Target, a YdhG-like domain-containing protein from Actinotalea: MATRKPPAHRPEEVDAYLAALPVGQRDALDALRRQIRDVAPAATERVAYGVPSFHHDGPLVSYGAFRNHVSLVSQSPALIRRLADRLTGLDVSGSTIRFAPESPLPPEVVELVVRERLAENAARREARETGRTRGTAD

Starting binder, a nanobody: QVQLVESGGGLVQSGDSLRLSCTASGRTFSTFGMGWYRQAPGKRRELVADISTEGDTYYADSVKGRFTISRDNTKDTVYLQMNSLKPEDTAVYYCNALDSSDGEFYWGKGTQVTVSS

Backbone model:
Amino acid sequence: MATRKPPAHRPEEVDAYLAALPVGQRDALDALRRQIRDVAPAATERVAYGVPSFHHDGPLVSYGAFRNHVSLVSQSPALIRRLADRLTGLDVSGSTIRFAPESPLPPEVVELVVRERLAENAARREARETGRTRGTAD
Amino acid sequence: QVQLVESGGGLVQSGDSLRLSCTASGRTFSTFGMGWYRQAPGKRRELVADISTEGDTYYADSVKGRFTISRDNTKDTVYLQMNSLKPEDTAVYYCNALDSSDGEFYWGKGTQVTVSS
Repeated sequence: MATRKPPAHRPEEVDAYLAALPVGQRDALDALRRQIRDVAPAATERVAYGVPSFHHDGPLVSYGAFRNHVSLVSQSPALIRRLADRLTGLDVSGSTIRFAPESPLPPEVVELVVRERLAENAARREARETGRTRGTAD
Repeated sequence: QVQLVESGGGLVQSGDSLRLSCTASGRTFSTFGMGWYRQAPGKRRELVADISTEGDTYYADSVKGRFTISRDNTKDTVYLQMNSLKPEDTAVYYCNALDSSDGEFYWGKGTQVTVSS
């Protein structure tokens, strides 16, 4: 039986990405990174798609600096639609919540999004494990 | 409105090769970072490979040396060349994308790859 391979955990790539940003964006995304780690301490991180990305039981969230904003990328448009009432007043689009570096997301919003993504990933794994007979779930 | 459409999956024997394709529609493909994930019954959805807008690639250890990710921006397509396939590669393979211009993220619906011994 093969030894469990280490996760693809490359925090130094994320460190380098953040260090290359202007200080305002860097500080905002450093704070976001810590908030995500607090909610998902077992998640691994590296640069994927050109941006910092977390994984736990699959893809979790990405975040980064884009054109004129920074973003938390939920990687789940369905989640953002489902949480619309809880995201009122925020700049949401598709799977993404955009914000200005000087106006960070409320910590409870970050926690909500990350917790819900963790739950989606866990539910997806459980459905696969329990659906081995004819009862395949979507 | 971006749609990702995977193709190229199927049933093959151990040792065979397959090439998966994922074609994007709706937006300029050149700003997309692209990725391939897979999920087998009873397993987590796991990374296979990804490729940045600049062409930088990353591979899971389980596929290094056997799989190659590439992109053709003139065809709005990312490819996964899968060589020396093993039964352990059996999974649904999903394409995904992050548009580097605005942070939007997209998933494909997946294509089944089955490798028999």

The site spans target strands and loops, including R46, Y49, F66, V73 and Q75, plus helical R124 and R125. The binder meets it mainly through CDR2, CDR3 and framework residues, numbered sequentially along the chain.

All structures and binding changes here are predictions, not measurements. Each round mutates the baseline, the best binder so far, and is judged against it.

## Round 1

Problem: What does Y58F+N96Y, in CDR2 and CDR3, do?

Solution: The predicted effect is strongly negative. Originally, Y58 rests against target A8, R10 and R46, and N96 hydrogen-bonds to target Y49. The variant cannot be placed reliably, and either mutation could be responsible.

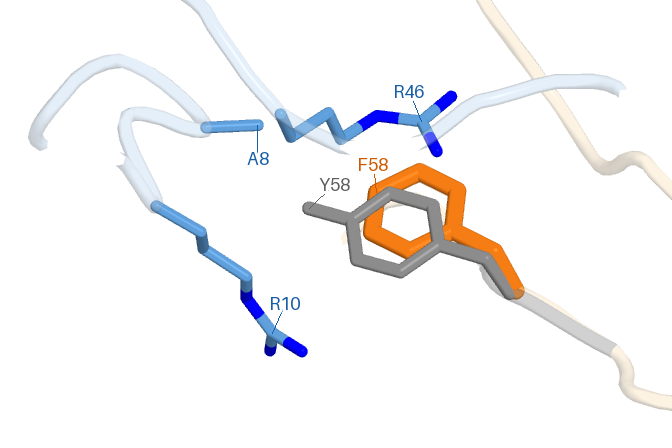
Y58F overlaid on the earlier pose near target A8, R10 and R46, with the old side chain gray, the new orange and the target blue. Here and below, any dashes link polar atoms that lie close in one sampled model; the discussion ignores those that don't recur across predictions.

## Round 2

Problem: How does CDR3 take two tyrosines, L98Y+D99Y?

Solution: The modelled interface deteriorates sharply, leaving no dependable pose. L98 lay against target Y49 and F66, while D99 only grazed F66. The added rings may crowd this aromatic patch.

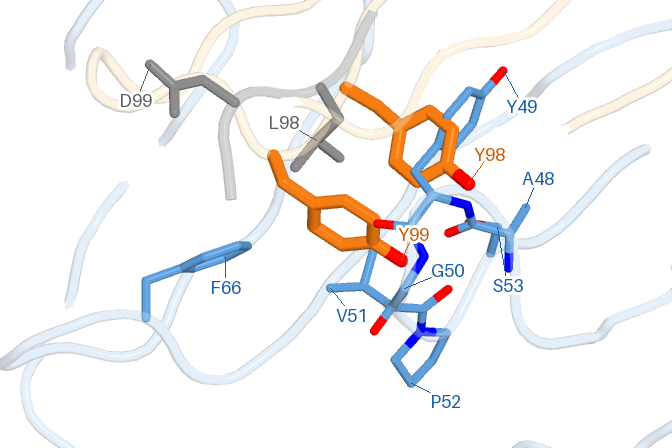
L98Y+D99Y overlaid on the earlier pose near target Y49, V51 and F66.

## Round 3

Problem: What follows from M34V+F105Y, in CDR1 and CDR3?

Solution: The pair is expected to hurt. Binder residue 34 still skims target Y49. Y105 keeps the phenylalanine's contacts with target Y49, V73 and Q75 and adds a hydrogen bond to Q75, so the contacts do not explain the setback.

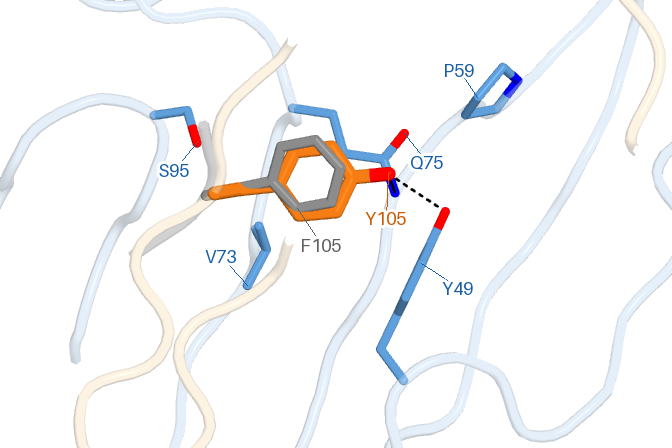
F105Y with target Y49, V73 and Q75.

## Round 4

Problem: S100R lengthens a CDR3 side chain and adds charge. What happens?

Solution: It is predicted to stabilize the complex and joins the baseline. Serine only brushed target F66, whereas arginine lies against target G50 and V51, suggesting that reach helps. Elsewhere, binder K64 is no longer near the like-charged target R10, and binder R44 stops resting on target R125.

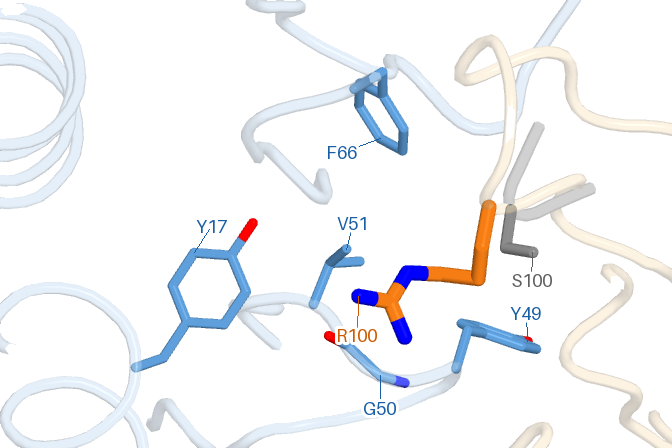
S100R with target G50, V51 and F66.

## Round 5

Problem: How does arginine fare in CDR2, as Y58R?

Solution: It is predicted to be highly deleterious, and its placement is uncertain. Y58 lay against target R10 and R46. Losing the ring probably costs that fit, and another positive charge may add repulsion.

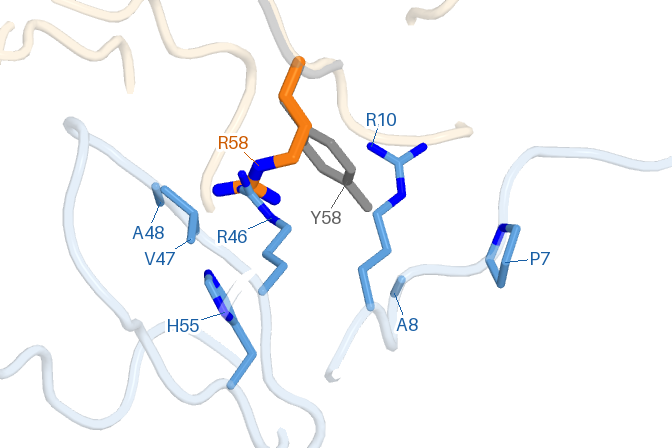
Y58R overlaid on the earlier pose near target R10 and R46.

## Round 6

Problem: What comes of M34V+S101K, in CDR1 and CDR3?

Solution: The modelled interface improves, and both mutations join S100R in the baseline. V34, like methionine, scarcely meets target Y49. K101 gives up serine's hydrogen bonds to target R67 and only grazes F66 and R67.

These local contacts do not explain the gain, and neither mutation can be credited alone. Elsewhere, binder Y58 gains a hydrogen bond to the backbone of target A8, and binder R44 settles back against target R125.

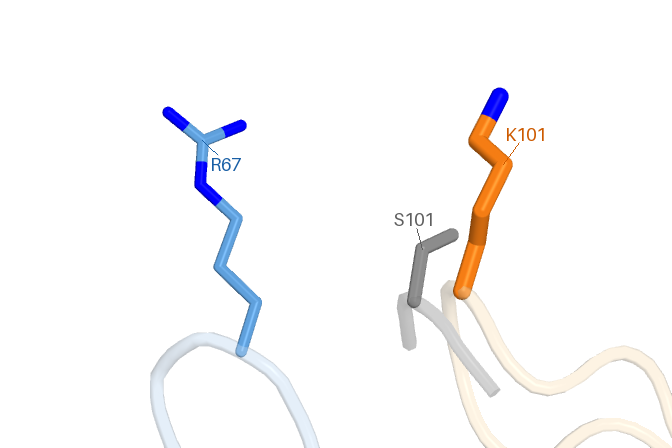
S101K with target R67.

## Round 7

Problem: F105N puts a small amide in CDR3. What is the effect?

Solution: It is predicted to destabilize the complex greatly. Phenylalanine fitted against target Y49, V73 and Q75, while asparagine only skims V73, Q75 and S95. Lost nonpolar surface probably outweighs a new hydrogen bond from binder Y37 to target Y49.

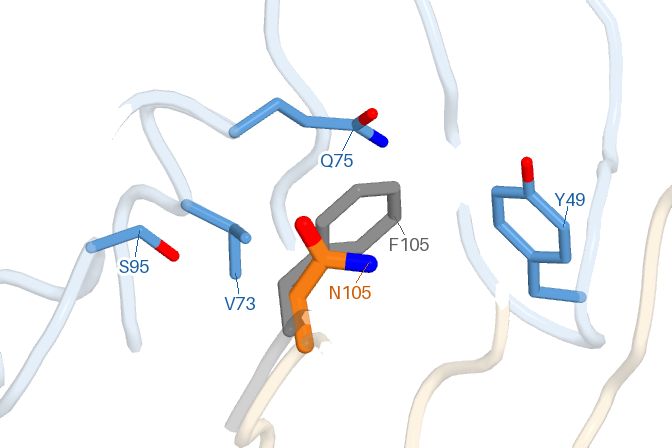
F105N with target Y49, V73, Q75 and S95.

## Round 8

Problem: What about serine there, F105S?

Solution: The predicted effect is heavily negative. S105 hydrogen-bonds to target S95 but abandons the ring's contacts. New bonds from binder Y37 and N96 to target H55 and Q75, respectively, apparently cannot replace a well-seated hydrophobic group.

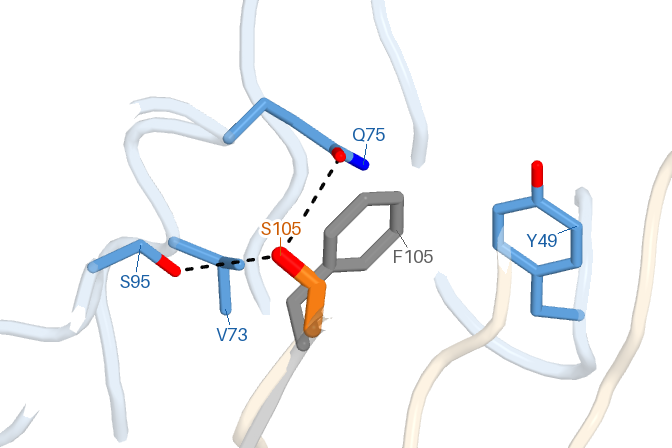
F105S with target Y49, V73, Q75 and S95.

## Round 9

Problem: How does an aliphatic side chain do in CDR2, as Y58L?

Solution: It is expected to hurt badly. Leucine still meets target R46 but loses target A8 and R10, including the backbone hydrogen bond. Binder D50 trades its salt bridge with target R46 for contacts with target A48 and Y49. Tyrosine's flat ring and hydroxyl seem better suited to this corner.

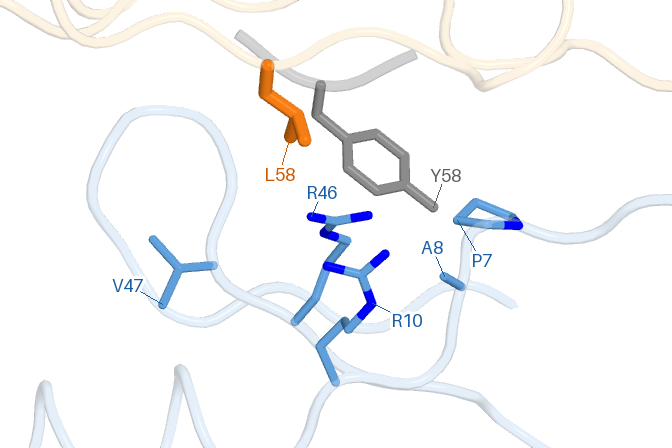
Y58L with target A8, R10 and R46.

## Round 10

Problem: What does Y58W+F105S do across CDR2 and CDR3?

Solution: The modelled interface deteriorates severely, with no trustworthy pose. The pair removes both the hydroxyl bonded to target A8 and the ring against target Y49. Since F105S alone is very costly, this says little about tryptophan.

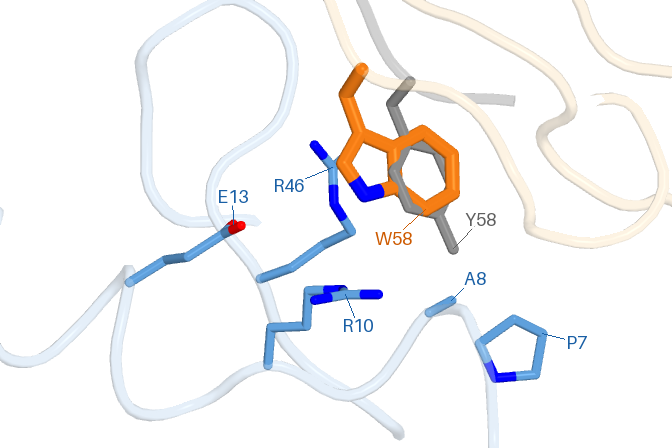
Y58W with target A8, R10 and R46.

## Round 11

Problem: G103K gives a CDR3 glycine a long side chain. What results?

Solution: It is predicted to be strongly deleterious, and no reliable pose emerges. The backbone of G103 hydrogen-bonded to target T96. Glycine may allow a loop shape or close approach that lysine prevents.

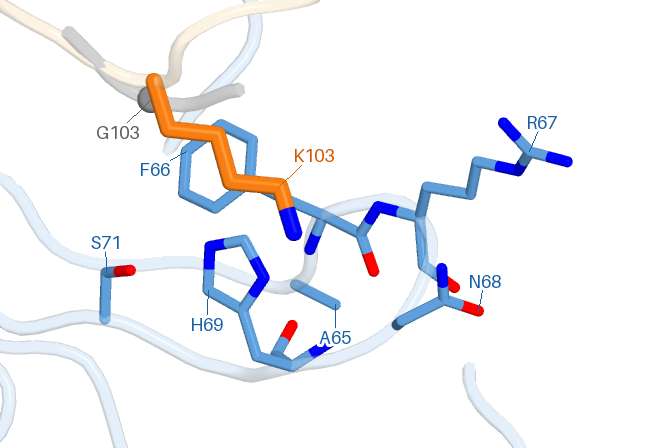
G103K overlaid on the earlier pose near target A65, F66 and H69.

## Round 12

Problem: R100L removes a charge from CDR3. How does it compare?

Solution: It is predicted to be neutral, so R100 stays. Leucine exchanges arginine's contact with target G50 and V51 for light touches on Y49, V51 and F66. Neither the charge nor that exact fit appears essential.

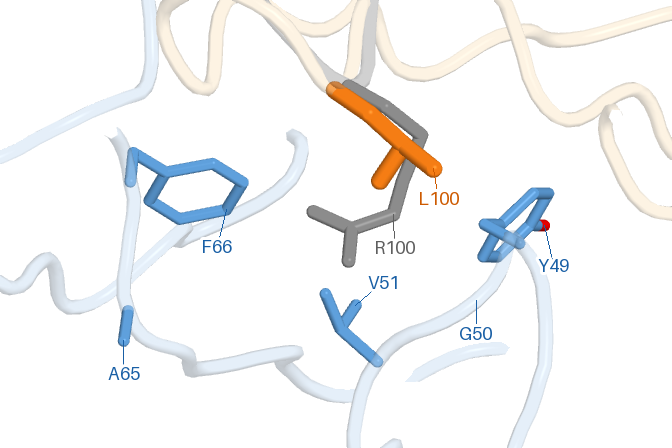
R100L with target G50, V51 and F66.

## Round 13

Problem: What does T31I do in CDR1?

Solution: The predicted effect is negligible, and T31 stays. Neither side chain holds a lasting contact with the target, which probably explains the indifference.

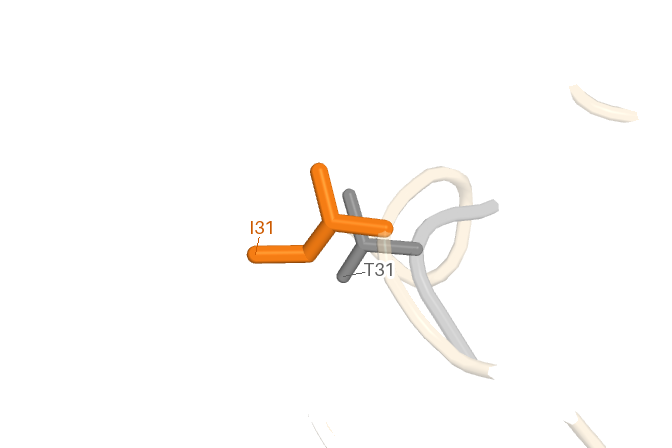
T31I, with no target residue close enough to draw.

## Round 14

Problem: How does CDR3 respond to the smaller hydrophobes of L98V+F105L?

Solution: The pair is predicted to destabilize the complex markedly, leaving its pose unresolved. L98 lay against target Y49, F66 and V73, and F105 shared Y49 and V73. Shrinking both may leave this patch underfilled.

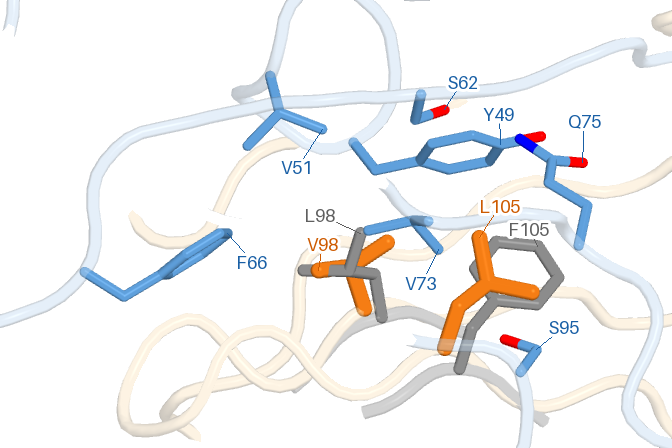
L98V+F105L with target Y49, F66, V73 and Q75.

## Round 15

Problem: What happens with G33R in CDR1?

Solution: It is expected to hurt greatly, and the variant cannot be positioned with confidence. G33 only grazed target Y49, but there may be no room for a bulky side chain.

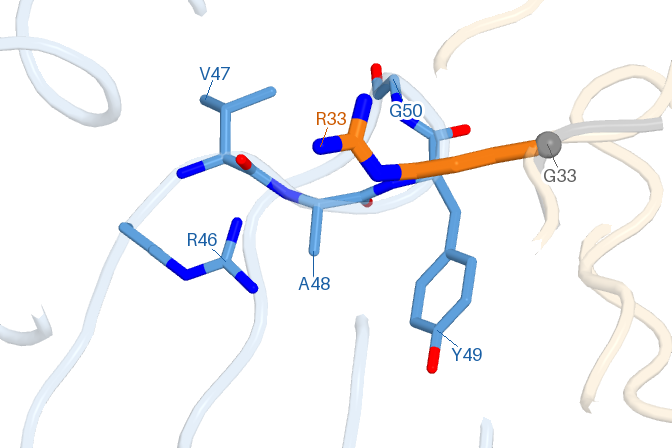
G33R overlaid on the earlier pose near target A48, Y49 and G50.

## Round 16

Problem: G33L+G103R replaces glycines in CDR1 and CDR3. What follows?

Solution: The predicted effect is strongly negative, without a credible pose. Added bulk may disturb both the approach to target Y49 and the backbone bond to target T96. This agrees with the single mutations, though the contributions cannot be separated.

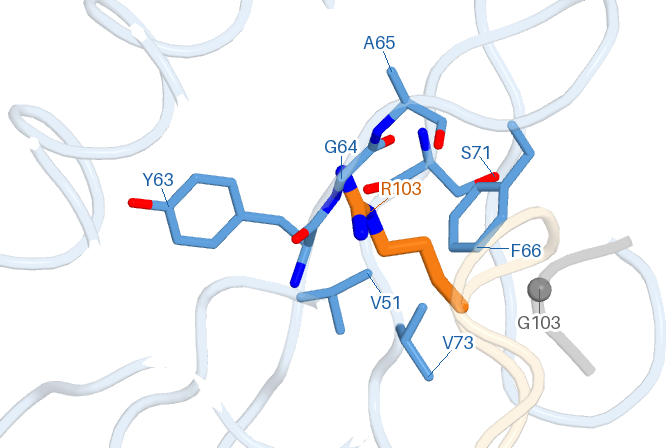
G103R overlaid on the earlier pose near target A65, F66 and V73.

## The resulting design

The best design carries M34V+S100R+S101K: QVQLVESGGGLVQSGDSLRLSCTASGRTFSTFGVGWYRQAPGKRRELVADISTEGDTYYADSVKGRFTISRDNTKDTVYLQMNSLKPEDTAVYYCNALDRKDGEFYWGKGTQVTVSS

Its predicted binding is far better than the start's, with moderate confidence in the modelled interface.

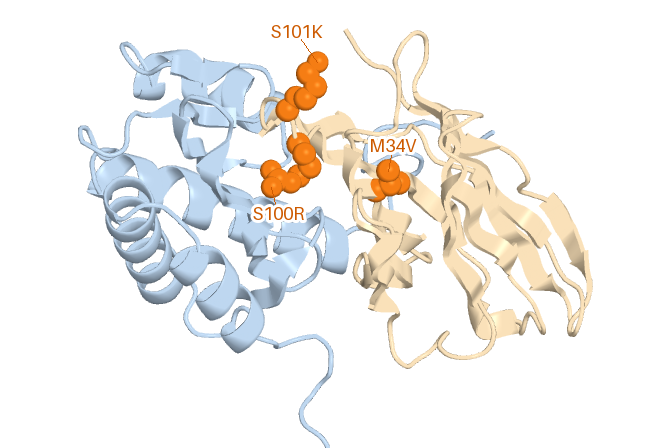
The final complex, with the target pale blue, the binder pale orange and the changed side chains as orange spheres.

The predictions favor covering target Y49, F66 and V73 with hydrophobic side chains, here binder L98 and F105, while binder N96 hydrogen-bonds to Y49. Target R10 and R46 appear to suit binder Y58, with D50 supplying a salt bridge. Binder position 100 accepts arginine or leucine, and V34 and K101 are favored as a pair.

Binder Y37 and W107 against target P59, and salt bridges from binder R44 to target D57 and binder E104 to target R98, also support the modelled interface, though none is mutated here.

The predictions argue against small polar residues at binder position 105, arginine or leucine at 58, and bulky replacements for G33 or G103. They give no reason to trade a well-fitting ring for extra hydrogen bonds.